Client: The target is the ribosome-associated translation inhibitor RaiA from Candidatus Woesearchaeota archaeon.

Target sequence: MEPIQITGIKDLDEMEIESVNRLANRYYSKIQREIKNITSLTVHIKSYEKQGREKKYSVHVKVIAPTRIFVSTKTSDWDLEKALHKSFRDVIREMQHSLHTDDQHKKGR

Starting minibinder: MSDAERLEALWREYSPELKRAFVEALRARGYSQEEAEDLAEDLVFWAPVIIYTFIIWLRKREAQ

Co-folded model of the target and the binder:
Amino acid sequence: MEPIQITGIKDLDEMEIESVNRLANRYYSKIQREIKNITSLTVHIKSYEKQGREKKYSVHVKVIAPTRIFVSTKTSDWDLEKALHKSFRDVIREMQHSLHTDDQHKKGR
Amino acid sequence: MSDAERLEALWREYSPELKRAFVEALRARGYSQEEAEDLAEDLVFWAPVIIYTFIIWLRKREAQ
Repeated sequence: MEPIQITGIKDLDEMEIESVNRLANRYYSKIQREIKNITSLTVHIKSYEKQGREKKYSVHVKVIAPTRIFVSTKTSDWDLEKALHKSFRDVIREMQHSLHTDDQHKKGR
Repeated sequence: MSDAERLEALWREYSPELKRAFVEALRARGYSQEEAEDLAEDLVFWAPVIIYTFIIWLRKREAQ
């Protein structure tokens, strides 16, 4: 089963798709350091094109683990890589918060 | 195997067919192909979040 899934790419060109894959793989390594036995990482991208302007991107990131799901808040930017970075950083922050809370409850074992 | 692992495996197996069925249903109700596909993509992403959260909640209630 592929650990990384990318959706919403129909409106992305080859360079944008390469950027998504590269960043997703980079952050997947970082996420694996935060939680063991990750089941999947999904990156969901929506593109909005305005007349006479660059596309605007919206990104959600979902991490599924055996006992937990983490989903980033909606992040948006006119720069795809910035939207990706924001979304990944958001989900990682949520994971760190949740895992630190769990470590506190397990303290003394 | 955890419930999250079971859900993910089942979802990956069946979601392409479900996506196509949802697109067809929306098309029959007057949505454009683009609108139907966009909504179906959102469904495939969000449905596991909703379903898995509900299953976790049910499991916690069973342990009470």

Consultant: All structures and binding changes here are computed by a model that assesses predicted interfaces, not measured.

Client: The first trial changes binder alanine 4 to valine and valine 44 to isoleucine. What happens?

Consultant: Ala4, in helix 1, rests against target Pro66, while Val44, in helix 2, has no stable partner. Predicted affinity is higher, and both substitutions enter the baseline. Val4 still meets Pro66, and Ile44 grazes target Lys62. Extra nonpolar surface may help, but neither change can be credited alone.

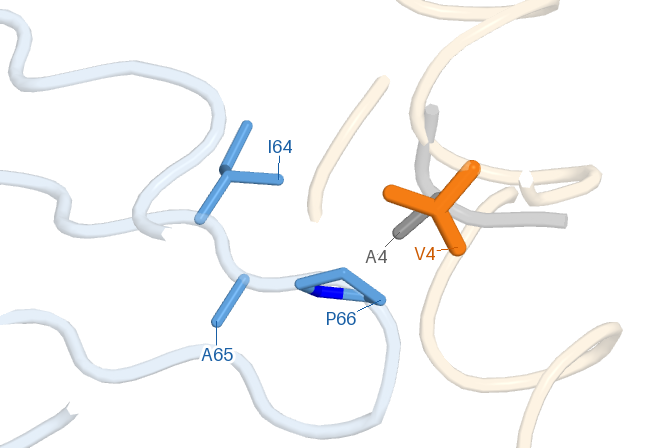
Alanine 4 (gray) to valine (orange), with target Ile64, Ala65 and Pro66 in blue. Only one of the repeated predictions is pictured each time, with dashes for its possible hydrogen bonds; the description keeps to bonds found in a majority of the models.

Client: What about glutamate 41 to lysine, in helix 2?

Consultant: Glu41 lightly touches target Gly8 and His44. The substitution is predicted to impair binding greatly, so it is dropped. Lys41 lies against His44 but near target Lys10, suggesting repulsion between positive charges. Binder Arg12 and Asp42 also lose their hydrogen bonds to target Gln5 and His44, respectively.

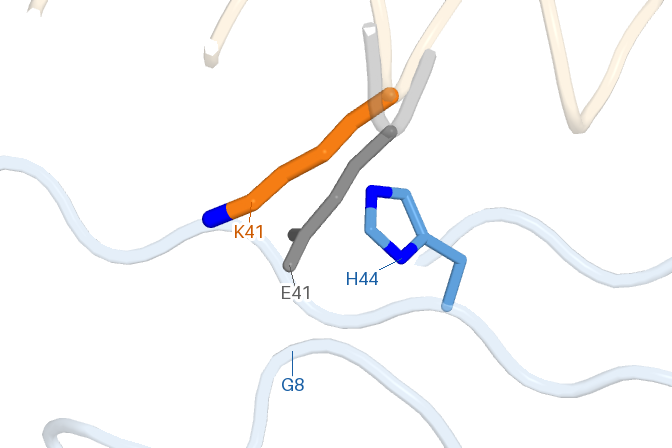
Glutamate 41 to lysine, beside target Gly8 and His44.

Client: And arginine 12 to glutamine, in helix 1?

Consultant: Arg12 contacts target Met1 and Gln5, and hydrogen-bonds to Gln5 and the Glu2 backbone. The variant is superior by the score and becomes the baseline. Gln12 keeps all this except the bond to Gln5, while binder Val49 loses target Ile69. These contacts do not explain the gain.

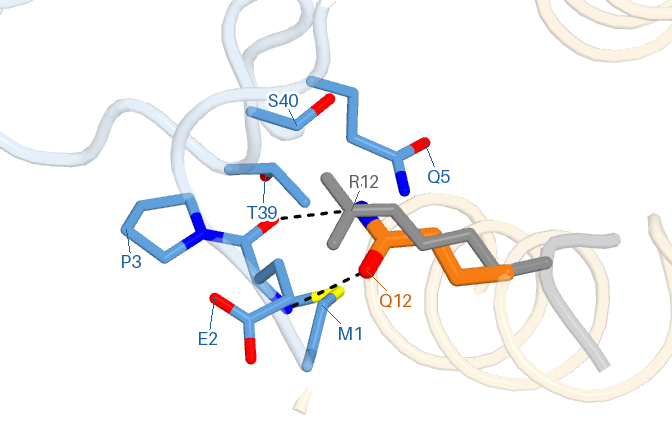
Arginine 12 to glutamine, near target Met1, Glu2 and Gln5.

Client: How do alanine 9 to serine and isoleucine 56 to leucine fare together?

Consultant: Ala9, in helix 1, brushes target Met1; Ile56, in helix 2, sits against target Thr67, Arg68 and Ile69. Predicted affinity is lower, and the baseline stands. Ser9 still brushes Met1, but Leu56 reaches only Thr67. Leucine's different branching may fit less well, although the serine could contribute.

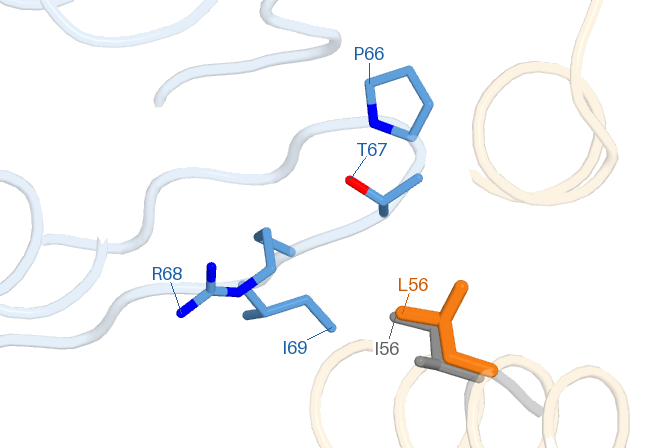
Isoleucine 56 to leucine, with target Thr67, Arg68 and Ile69.

Client: What comes of glutamate 8 to aspartate with glutamate 41 to alanine?

Consultant: Glu8, in helix 1, nestles against target Met1, Thr39 and Ser40, hydrogen-bonding to the serine. In this baseline, Glu41 bonds to the backbone of target Gly8. The pair is far inferior by the score and is discarded. Asp8 loses Met1, and Ala41 only grazes target His44, without the backbone bond. Either loss could matter.

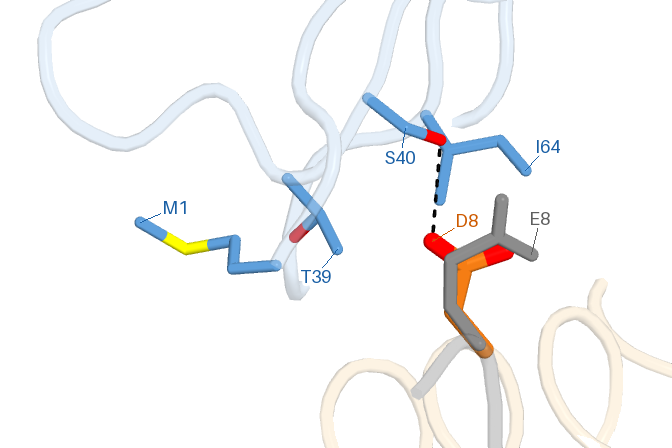
Glutamate 8 to aspartate, beside target Met1, Thr39 and Ser40.

Client: Take glutamate 37 to arginine and phenylalanine 45 to isoleucine, both in helix 2.

Consultant: Glu37 forms a salt bridge with target Lys10, and Phe45 spans Thr42, His44, His60 and Lys62 on the target's strands. Predicted affinity is much lower, so neither is kept. Arg37 has no lasting contact, and Ile45 retains only His44 and a backbone hydrogen bond to Lys62. Losing the charge pair and the broad aromatic ring may both be costly.

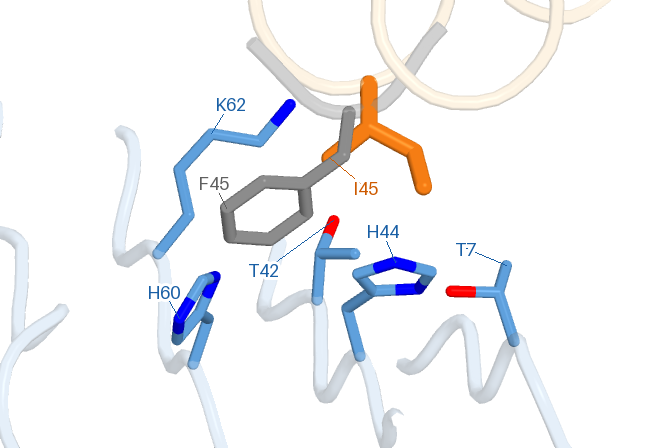
Phenylalanine 45 to isoleucine, with target Thr42, His44, His60 and Lys62.

Client: What does tyrosine 52 to glutamine do?

Consultant: Tyr52, in helix 2, leans on target Ile64 and Ile69. This is predicted to impair binding severely, and tyrosine stays. Gln52 touches only Ile69. A smaller, polar amide probably covers these hydrophobic side chains less well than a ring.

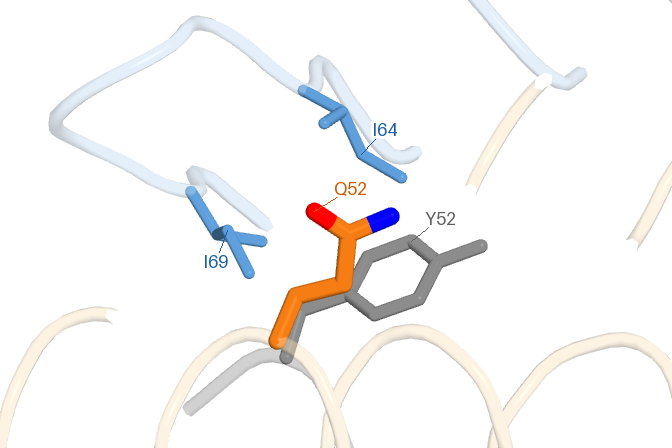
Tyrosine 52 to glutamine, near target Ile64 and Ile69.

Client: And glutamate 37 to alanine with tryptophan 46 to methionine?

Consultant: Glu37 pairs with target Lys10, while Trp46, also in helix 2, covers target His60 and Val71. The result is inferior by the score and is set aside. Ala37 cannot make the salt bridge, and Met46 merely skims target Thr73. Binder Asp42 also loses its bond to target His44, so the cost may have several sources.

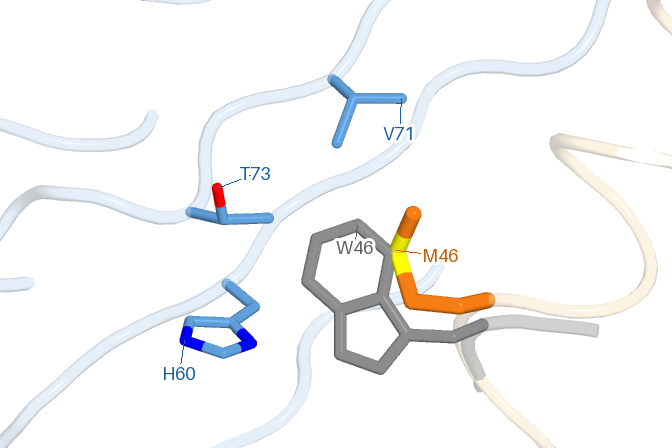
Tryptophan 46 to methionine, with target His60, Val71 and Thr73.

Client: What about glutamate 8 to aspartate alone?

Consultant: Glu8 reaches target Met1 as well as Thr39 and Ser40. Predicted affinity is far lower, and the baseline holds. Asp8 keeps Thr39 and the Ser40 hydrogen bond, but no longer packs against Met1 or Ser40. The charge is unchanged, so the missing methylene's reach seems important.

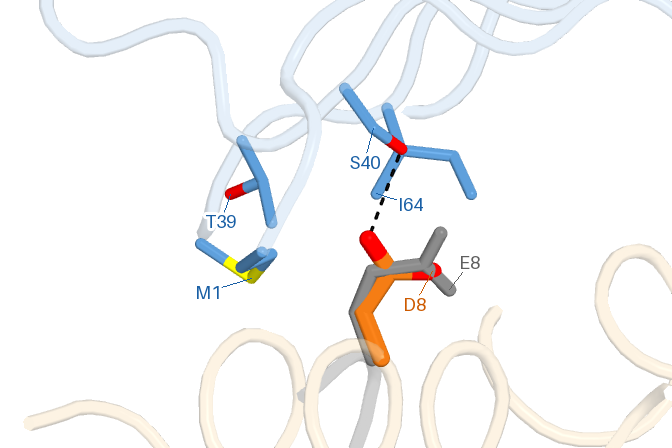
Glutamate 8 to aspartate as a single substitution, near target Met1, Thr39 and Ser40.

Client: And glutamate 8 to methionine?

Consultant: Glu8 supplies a hydrogen bond to target Ser40 along with its packing. Methionine is much inferior by the score and is not adopted. The binder shifts, with Met8 lying on target Ile64 and Ile69 instead, and binder Val4, Glu5 and Gln12 each lose an interaction. The glutamate may therefore help position helix 1.

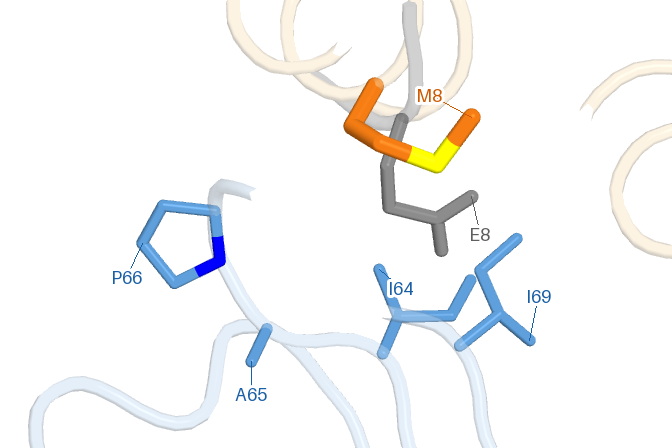
Glutamate 8 to methionine, with the old binder overlaid on the new pose near target Ile64 and Ile69.

Client: Another trial combines glutamine 12 to histidine with isoleucine 56 to glutamate. How does it compare?

Consultant: Gln12 engages target Met1, Glu2 and Gln5, and Ile56 meets target Thr67 through Ile69. Together they are predicted to impair binding greatly, and both are dropped. The binder cannot be placed reliably, leaving no contacts to interpret. Putting a charge at a packing position is one possible cause.

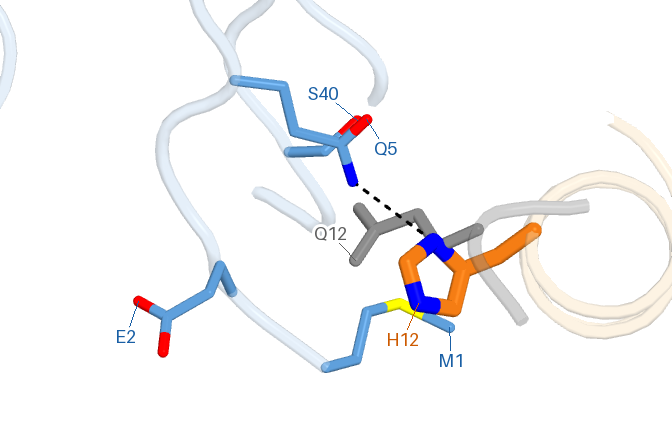
Glutamine 12 to histidine, with target Met1, Glu2 and Gln5.

Client: What of glutamate 5 to alanine and aspartate 42 to serine?

Consultant: Glu5, in helix 1, touches target Thr39 and Pro66. Asp42, in helix 2, hydrogen-bonds to target His44 and forms a salt bridge with target Lys46. Predicted affinity is lower, so both acids stay. Ala5 only brushes target Met1 and Thr39, while Ser42 has just a hydrogen bond to Lys46. Reduced packing and lost charge pairing are both plausible reasons.

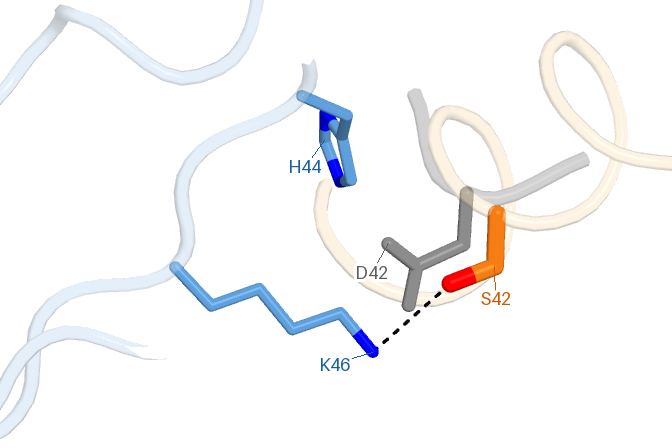
Aspartate 42 to serine, beside target His44 and Lys46.

Client: How does glutamate 8 to tyrosine fare?

Consultant: Glu8 occupies the site made by target Met1, Thr39 and Ser40. Tyrosine is far inferior by the score and is discarded. Tyr8 preserves those contacts, hydrogen bond included, and adds target Ile64. However, binder Tyr52 loses Ile64, and binder Glu5 and Gln12 lose their links to target Thr39 and Glu2. The bulky ring may displace its neighbors.

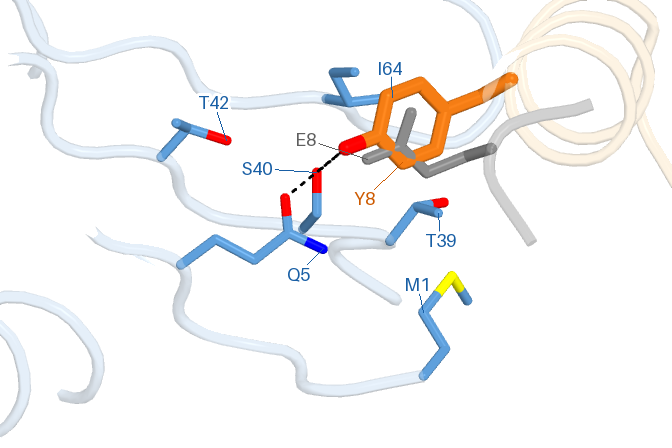
Glutamate 8 to tyrosine, among target Met1, Thr39, Ser40 and Ile64.

Client: And glutamate 5 to aspartate with glutamate 8 to histidine?

Consultant: Both glutamates contact Thr39 on the target, where Glu5 also meets Pro66 and Glu8 meets Met1 and Ser40. Predicted affinity is much lower, leaving the baseline unchanged. Asp5 hydrogen-bonds to Thr39 and His8 to Ser40, but their Pro66 and Met1 contacts vanish. Hydrogen bonds alone apparently cannot replace the original fit.

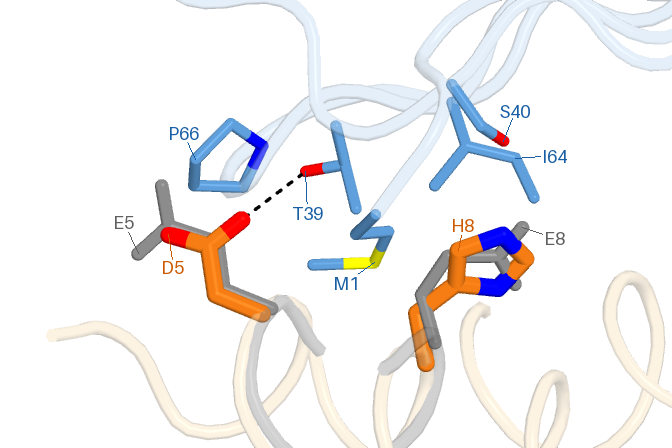
Glutamate 5 to aspartate and glutamate 8 to histidine, near target Met1, Thr39, Ser40 and Pro66.

Client: What happens with isoleucine 56 to aspartate?

Consultant: Ile56 lies along target Thr67, Arg68 and Ile69. The substitution is predicted to impair binding sharply and is not kept. Asp56 finds no stable partner, not even Arg68, suggesting that this site rewards nonpolar packing over an opposite charge.

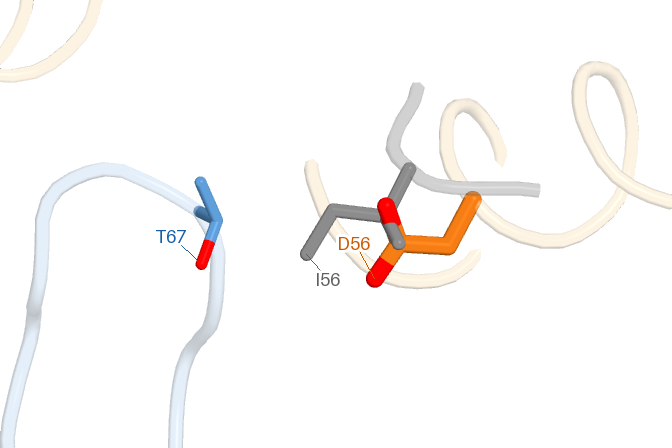
Isoleucine 56 to aspartate, with the old binder overlaid on the new pose near target Thr67.

Client: And valine 4 to lysine with alanine 9 to valine?

Consultant: Val4 rests on target Pro66, and Ala9 just reaches target Met1. The pair is far inferior by the score and is dropped. No dependable binding arrangement emerges, so contacts offer no explanation. Charge at position 4 or bulk at position 9 might disturb helix 1.

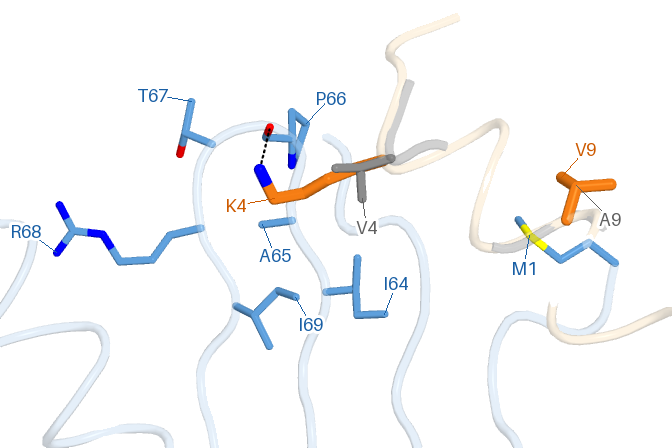
Valine 4 to lysine and alanine 9 to valine, with target Met1 and Ile64 through Ile69.

Client: Which design is best overall?

Consultant: The one carrying alanine 4 to valine, arginine 12 to glutamine and valine 44 to isoleucine. Its predicted affinity is much higher than the starting design's, and its interface is modelled with confidence.

Final sequence: MSDVERLEALWQEYSPELKRAFVEALRARGYSQEEAEDLAEDLIFWAPVIIYTFIIWLRKREAQ

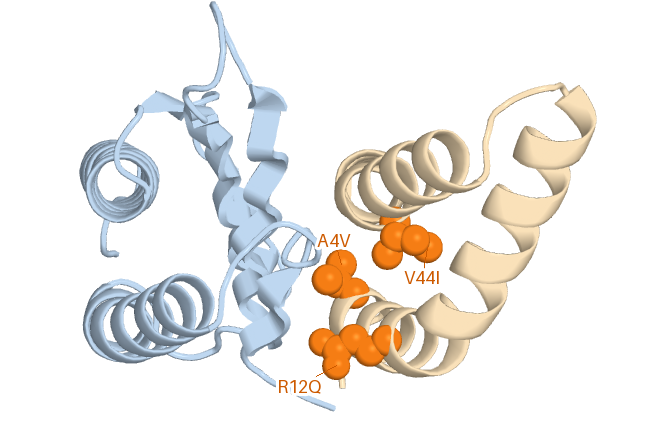
The final complex, with the target pale blue, the binder pale orange and side chains that differ from the start as orange spheres.

Client: So what does this target want from a binder?

Consultant: On binder helix 1, the predictions favor Glu8 against target Met1, Thr39 and Ser40; aspartate, methionine and tyrosine each fall far short. They prefer glutamine to arginine at position 12. Val4, on target Pro66, is favored jointly with binder Ile44.

On helix 2, they favor aromatic Tyr52 over target Ile64 and Ile69, and nonpolar Ile56 along target Thr67 through Ile69. Paired substitutions give less direct support to the rings of binder Phe45 and Trp46 on the target's strands, and to acidic binder Glu37 and Asp42 opposite target Lys10 and Lys46.

The predictions argue against positive charge near target Lys10, small polar residues at the hydrophobic contacts, and added bulk that gains a contact at its neighbors' expense.